Target, a SnoaL-like protein from Actinophytocola: MLDPIELADRYVAVWNEPSSEVRRATVGALWADDGMHFLQPPDEAAKAAERLSLVAVFQARGHDQLTARVERAYDEFVAPGTMTFRRHGDVARVHDVVRLGWEAVSGDAVVGWGTDVLLLDADGRIRADYQFIEA

Starting nanobody, numbered sequentially along the chain: QVQLVESGGGLVQPRGSLRLSCAASGFTVSILFMSWYRQAPGKEREMVSTTSMSVPATNYSDSVKGRFTISRDNAKNTVYLHMNSLKPEDTAVYYCNAITLYSSPWGQGTQVTVSS

Backbone model:
Amino acid sequence: MLDPIELADRYVAVWNEPSSEVRRATVGALWADDGMHFLQPPDEAAKAAERLSLVAVFQARGHDQLTARVERAYDEFVAPGTMTFRRHGDVARVHDVVRLGWEAVSGDAVVGWGTDVLLLDADGRIRADYQFIEA
Amino acid sequence: QVQLVESGGGLVQPRGSLRLSCAASGFTVSILFMSWYRQAPGKEREMVSTTSMSVPATNYSDSVKGRFTISRDNAKNTVYLHMNSLKPEDTAVYYCNAITLYSSPWGQGTQVTVSS
């Protein structure tokens, strides 16, 4: 079973990875084949959905969708040079659940932070990732 | 660079009609919702209509229900506001808003003036 700190560091690193081939390979190594990623809905999207009597759910399932999710975040935030992500704070594990924190950094400034809760399968691969954007 | 470009505003007589367009370009991710807002002089910006870009779901403010219709052309990333039975109180700058996973940009606005 991978050390929780090593897992958390590899997890955060994939969001900064400039090579599309390496991103796909890392997603394949970290997530289970049917693994999932759930993103906390942005406030404006949640409000718009509510006006329409909808519930916004932002998810990716399987390596193709997970790779696309990571790639789009990279292209939006990291590729332009506006920010990078780094692990921050404790990495905690209880049984098959890992909780980690991260920061988005622009130059010297922390411009965002969040928490991921990773649920692992029996092989130590991520079966579900719950991503919370704290700010 | 993302852009929302409103067009179709102008001067119109009471009980007349106009069609506003909002064309979206430069987006690298899907647009989830598009909305029309308006702001009359001295008033706060208010929602007029919202549409989902993925499912057939729309909403209208009470002040425009039955008179205005939002429609979309997903192939062109464009939404329209069909305004009928226009009243002087509909006079405002009309703004387009798009909501993506990452941002909620606004257009520059188009003026609608309903003569009294």

All structures and binding changes here come from a prediction model, not from measurement.

## Trial 1

What does T50M + S52W + Y102E do to the starting design?

Result: Predicted binding is far weaker, with no reliable pose. Binder T50 hydrogen-bonds to target R51, and binder Y102 to target R69 while lying against E76 and F77. Methionine lacks threonine's hydroxyl, and a glutamate near target E76 may be repelled.

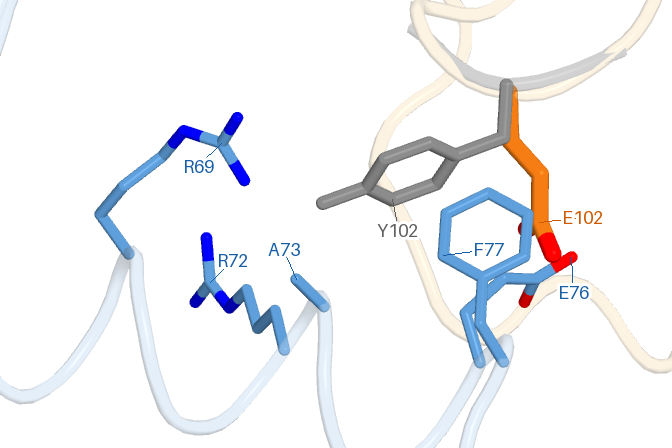
Y102E overlaid on the earlier pose near target R69, E76 and F77, with the old side chain gray, the new orange and the target blue. Dashes in these pictures mark polar contacts in a single prediction; the description keeps to bonds found in a majority of the models.

## Trial 2

How does F33V + T58W + L101I fare?

Result: The design ranks far worse, and the model cannot place it confidently. Binder F33, in CDR1, covers target helix residues A45, A48, A49 and L52, a nonpolar patch that valine may be too small to fill. Binder L101's packing on target L39, P42 and F58 may also suffer.

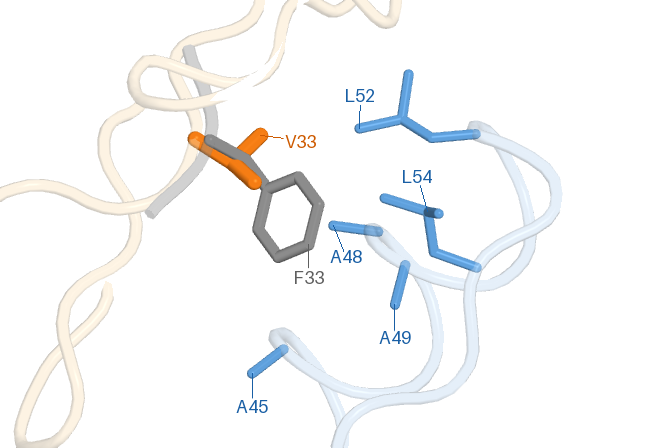
F33V beside target A45, A48, A49 and L52.

## Trial 3

What follows from V29N + S54F + Y102F?

Result: Predicted binding is reduced. Binder N29 gains a backbone hydrogen bond to target R72, but F54 finds no lasting contact. Without a hydroxyl, binder F102 loses the hydrogen bond to target R69, packing instead against R69, F77 and I133.

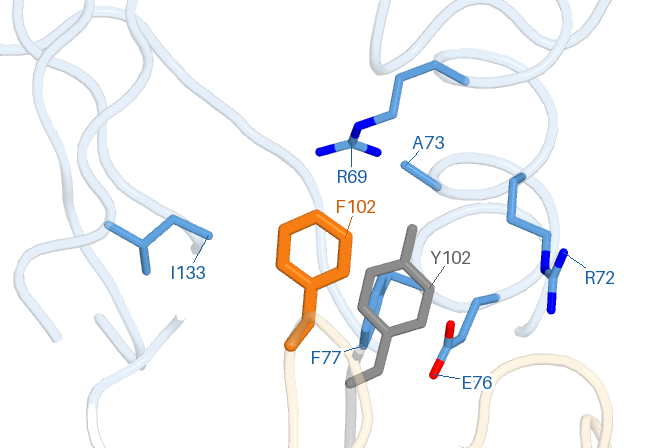
Y102F among target R69, E76, F77 and I133.

## Trial 4

What about V29L + T51I + Y102F?

Result: This variant ranks worse. Binder L29 and I51 only graze the target, while F102 again gives up the bond to target R69. The shared Y102F is a plausible cause of both declines, though it is never tested alone.

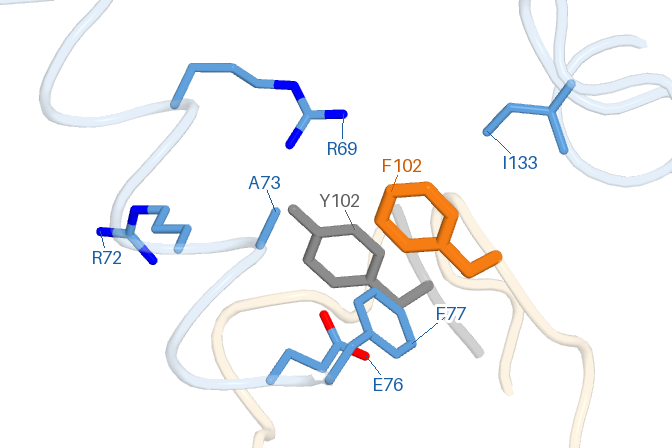
Y102F with target R69, F77 and I133.

## Trial 5

How does L32I + A57I + L101E compare?

Result: Predicted binding is improved, and this becomes the current lead. In CDR3, binder E101 still packs on target L39 and F58 and adds salt bridges to R69 and R72, although binder Y102 loses its hydrogen bond. In CDR2, the larger I57 reaches target L54 as well as L52, while binder I32 stays on target F58. Both charge pairing and added nonpolar contact may help.

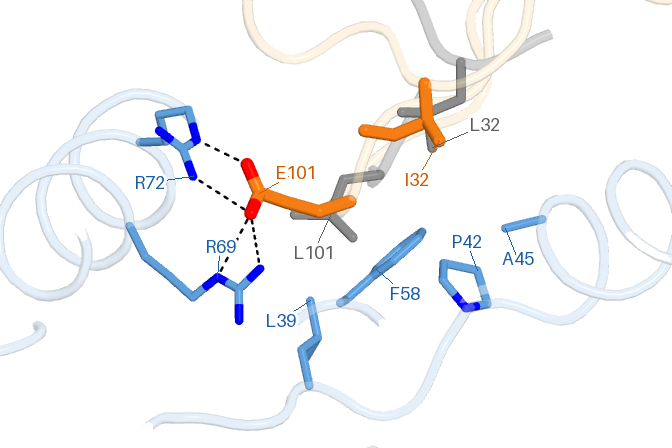
L101E and L32I near target L39, F58, R69 and R72.

## Trial 6

What does F33S + Y102R + S104R do to the current lead?

Result: Binding is far less likely, by the model, and no dependable pose emerges. Both aromatic rings are removed. Serine probably leaves the target's alanine-rich patch uncovered, and binder R102 would bring positive charge close to target R72.

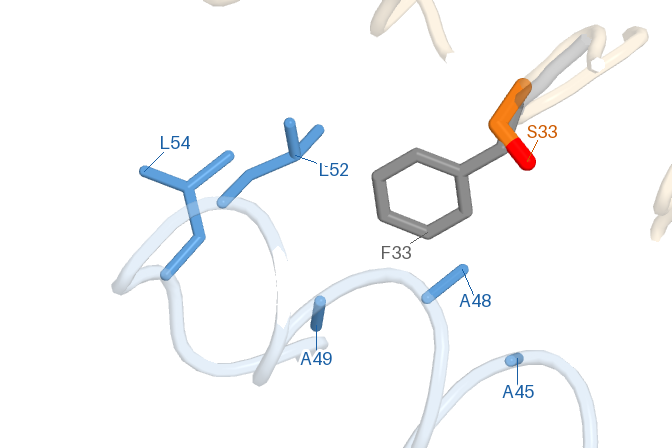
F33S overlaid on the earlier pose beside target A45, A48, A49 and L52.

## Trial 7

Where does T50R + T100V + Y102Q rank?

Result: It ranks far worse, with its placement uncertain. Binder R50 would put a like charge beside target R51, where threonine makes a hydrogen bond. Binder Q102 lacks the ring that lies against target L39, R72, A73, E76 and F77. Either could disrupt the fit.

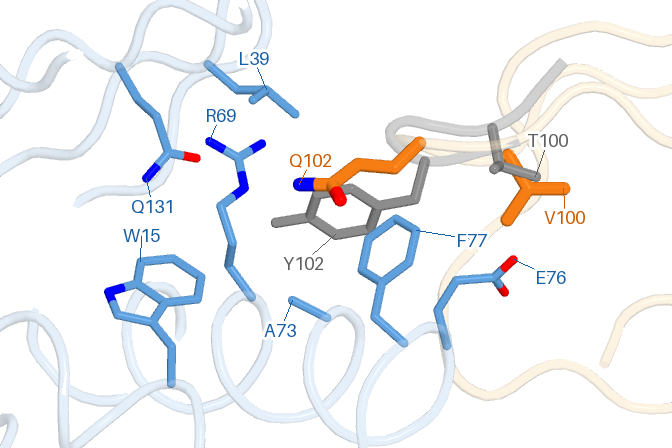
Y102Q and T100V overlaid on the earlier pose near target L39, E76 and F77.

## Trial 8

What comes of F27I + V55Y + I99T?

Result: Predicted binding is essentially unchanged, so the current lead stays. Binder positions 27 and 55 go from glancing contact to none that persists. Binder T99 packs on target E44 and A45 as isoleucine does, suggesting that either branched side chain fits.

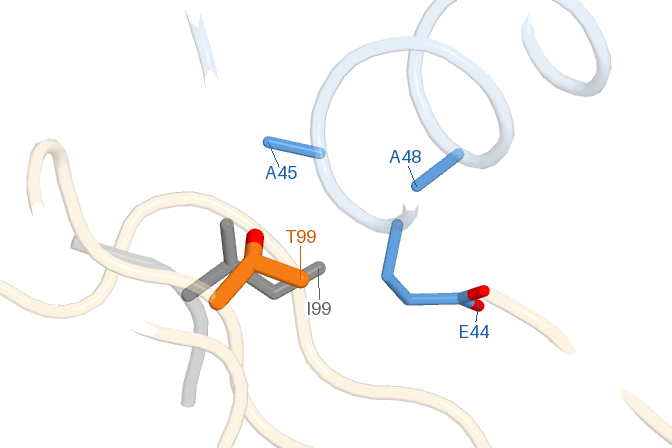
I99T beside target E44, A45 and A48.

## Trial 9

How does the model treat S30G + I99F + T100A?

Result: Predicted binding is weaker. Binder positions 30 and 100 remain marginal contacts. The bulkier F99 extends to target A48, while binder F33 loses target A45, so the rings may compete for the same stretch of helix.

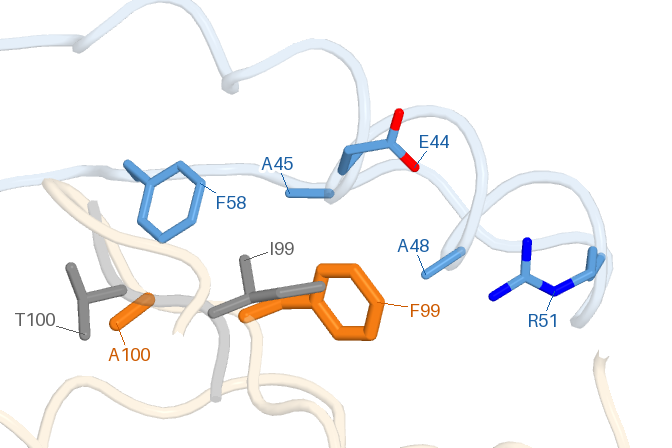
I99F and T100A near target E44, A45, A48 and F58.

## Trial 10

What happens with T100N + Y102W + S103K, all in CDR3?

Result: Predicted binding is far stronger, making this the current lead, with trial 5's mutations retained. Binder W102 sets a broader ring against the same target residues as tyrosine, K103 forms a salt bridge with target E76, and N100 makes only light contact.

Binder V29 now packs on target R72, D75 and E76, while E101 keeps its bridge to R72 but loses the one to R69. The larger ring, new charge pair and closer CDR1 may all contribute.

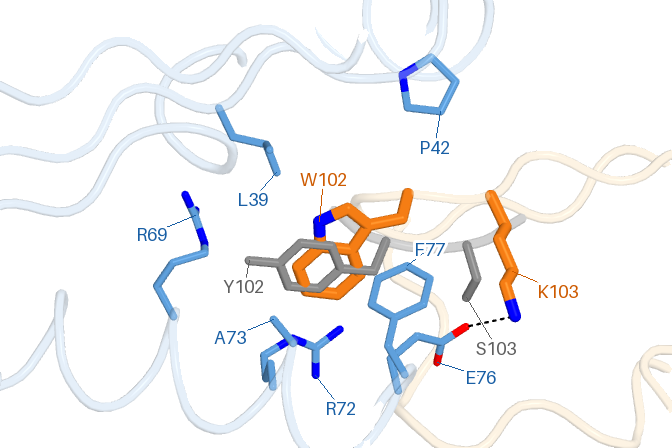
Y102W and S103K among target L39, R72, A73, E76 and F77.

## Trial 11

How does T28R + T58A + S104Y perform?

Result: Predicted binding drops sharply. Binder R28 trades threonine's hydrogen bond to target E76 for one to the D75 backbone, and binder S30 loses its hydrogen bonds to target R72. Binder Y104 gains packing on target E44, apparently too little to offset a disturbed CDR1.

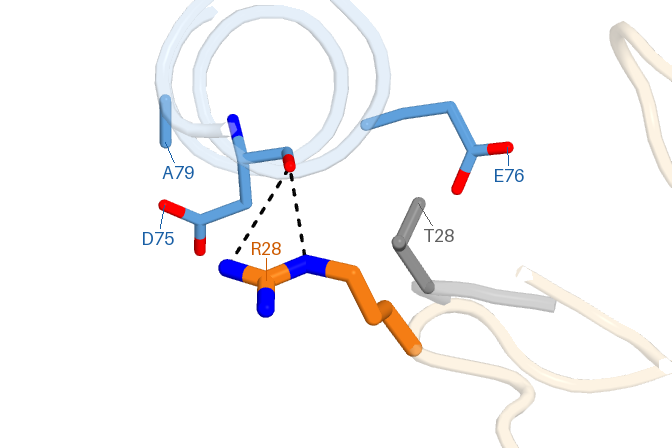
T28R near target D75 and E76.

## Trial 12

What is the effect of V29G + W102F + K103R?

Result: The variant ranks far worse. Binder F102 keeps tryptophan's partners, and R103 keeps the bridge to target E76. Glycine, however, gives up V29's packing, and binder S30's bonds to target R72 disappear. A looser CDR1 or the smaller ring could be responsible.

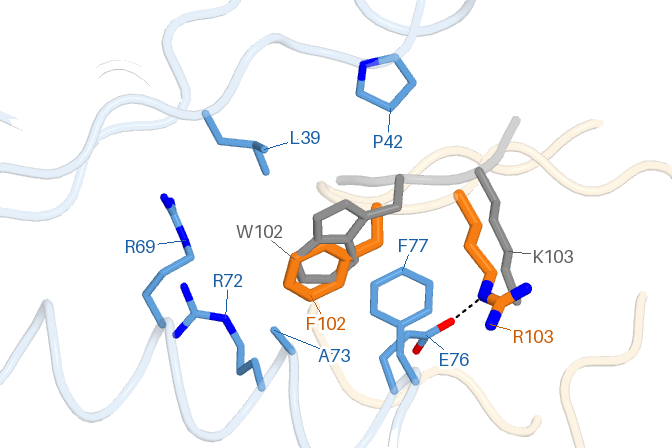
W102F and K103R near target R72, E76 and F77.

## Trial 13

What does V29Y + S30W + I32F, all in CDR1, bring?

Result: Predicted binding is greatly reduced. Binder F32 packs on target F58, but Y29 has no stable contact, and W30 merely rests on target R72 where serine hydrogen-bonds. Binder F33 also loses target L54 and V57, suggesting that the added bulk shifts the loop.

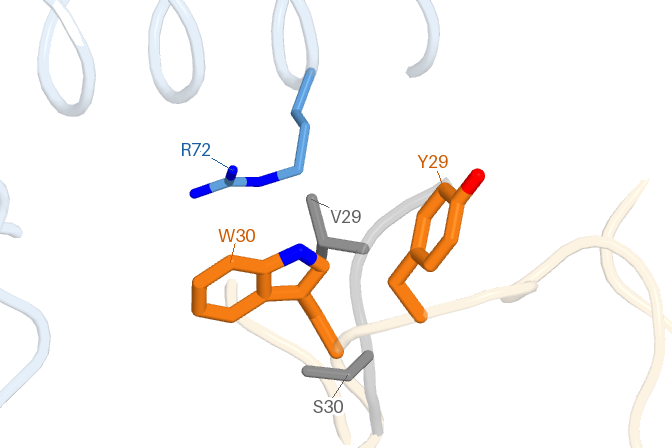
V29Y and S30W near target R72, with the old binder overlaid on the new pose.

## Trial 14

How does F33Y + N59T + S104A turn out?

Result: By the model, binding is much less likely. Binder Y33 gains target A45 but loses L54 and V57, perhaps because its hydroxyl suits this nonpolar surface poorly. Binder T59 and A104 gain packing on the target helix, yet V29 loses target D75 and E76.

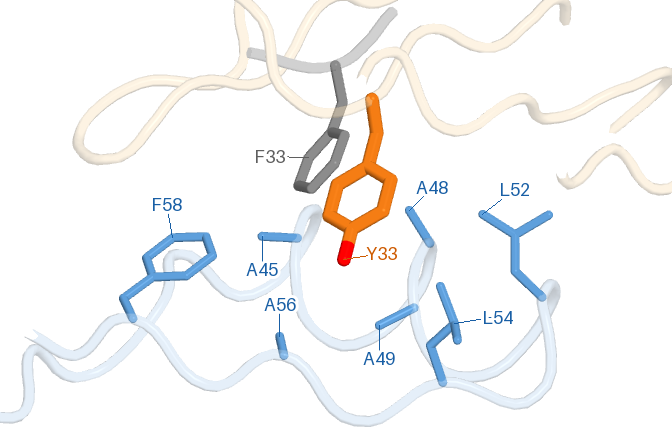
F33Y among target A45, A48, A49, L52 and L54.

## Trial 15

Where does S35Q + E101V + K103N land?

Result: It ranks far worse. Binder Q35 gains a hydrogen bond to target R51, but the neutral V101 and N103 cannot form the salt bridges to target R72 and E76. Binder V29's packing goes too, so those charges may help hold both loops in place.

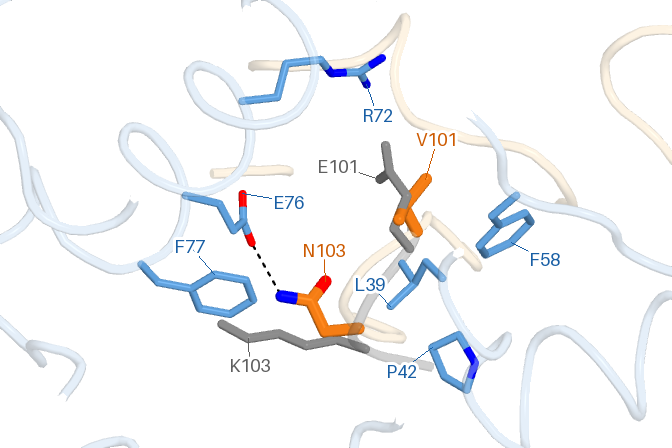
E101V and K103N near target F58, R72 and E76.

## Trial 16

What results from S30G + I57M + S104Y?

Result: Predicted binding is much weaker. Binder M57 preserves packing on target L52 and L54, and Y104 lies against target P42 and E44. The likelier problem is binder G30, which loses serine's hydrogen bonds to target R72, a role serine lacked in trial 9.

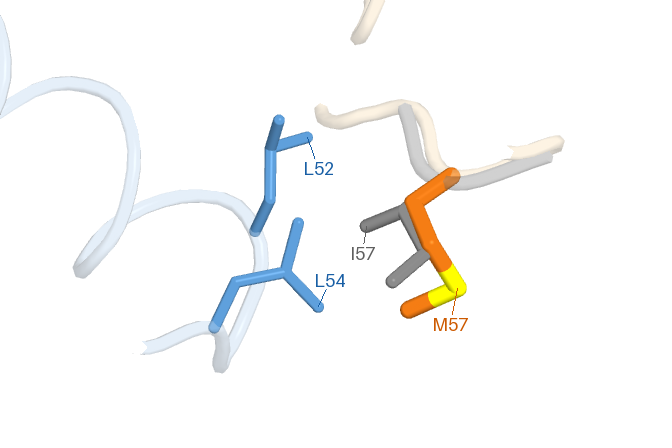
I57M beside target L52 and L54, with the old binder overlaid on the new pose.

## Trial 17

How does V29L + I57A + W102F measure up?

Result: The model ranks it far worse. Binder L29 keeps only target R72, A57 no longer reaches target L54, and binder S30's hydrogen bonds vanish. Binder F102 retains tryptophan's partners, so the contacts do not show whether the smaller ring matters.

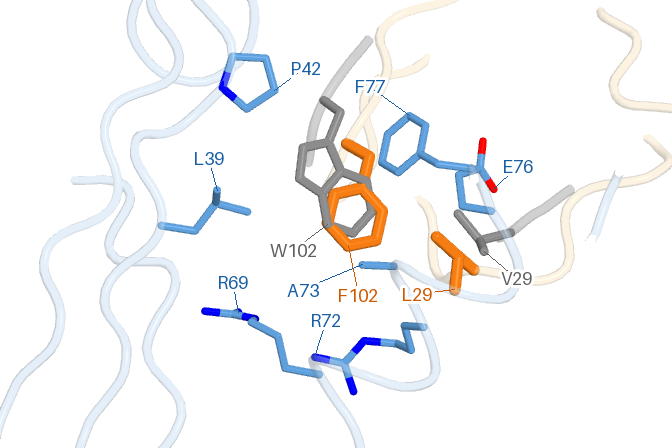
W102F and V29L near target R72, E76 and F77.

## Trial 18

What does E101L + W102F + K103S do?

Result: Predicted binding is far weaker, and no trustworthy pose is found. The binder's CDR3 loses the charges that pair with target R72 and E76, and its ring shrinks, probably leaving the loop poorly anchored.

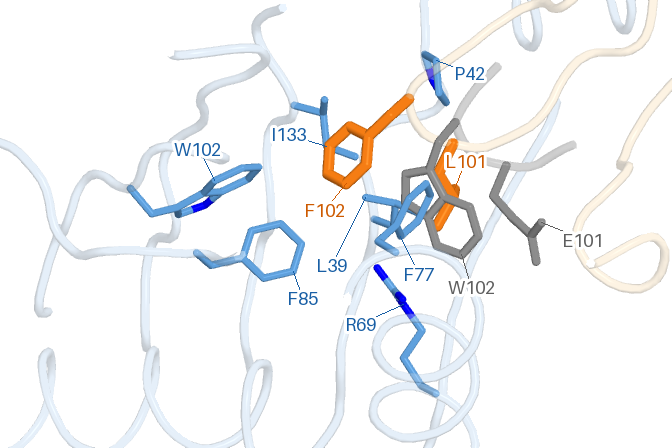
W102F and E101L near target L39, R69 and F77.

## What the predictions favor

The best design comes from trial 10. It carries L32I + A57I + T100N + L101E + Y102W + S103K and ranks far better than the start, with a confidently predicted interface.

Final sequence: QVQLVESGGGLVQPRGSLRLSCAASGFTVSIIFMSWYRQAPGKEREMVSTTSMSVPITNYSDSVKGRFTISRDNAKNTVYLHMNSLKPEDTAVYYCNAINEWKSPWGQGTQVTVSS

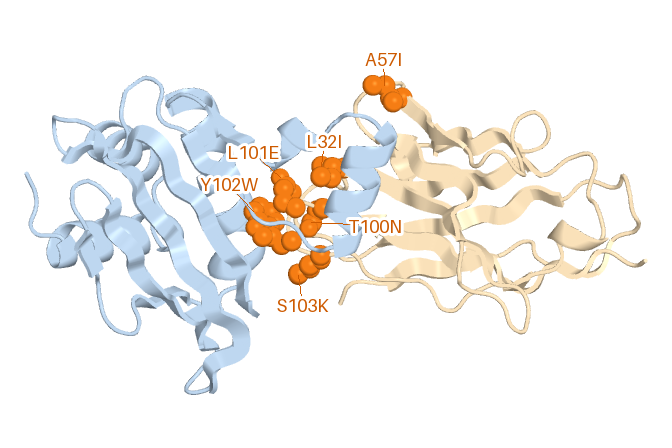
The final complex, with the target pale blue, the binder pale orange and side chains that differ from the start as orange spheres.

Since mutations are always tested together, individual preferences are inferences. Around target R72, E76 and F77, the predictions favor a large aromatic between opposite charges: binder W102, with E101 pairing with target R72 and K103 with target E76. Alongside, compact binder T28, V29 and S30 supply hydrogen bonds and packing to the same helix.

On the target's nonpolar surface from A48 to V57, they favor phenylalanine at binder 33 and a sizeable aliphatic side chain at 57. Binder T50 and framework Y37 offer hydroxyls to target R51, and a modest branched residue at binder 99 suits target E44 and A45.

The predictions argue against replacing binder F33, putting smaller rings or nonaromatic residues at 102, neutralizing 101 and 103, or placing glycine or bulky residues at 29 and 30. New contacts elsewhere do not appear to make up for losing these.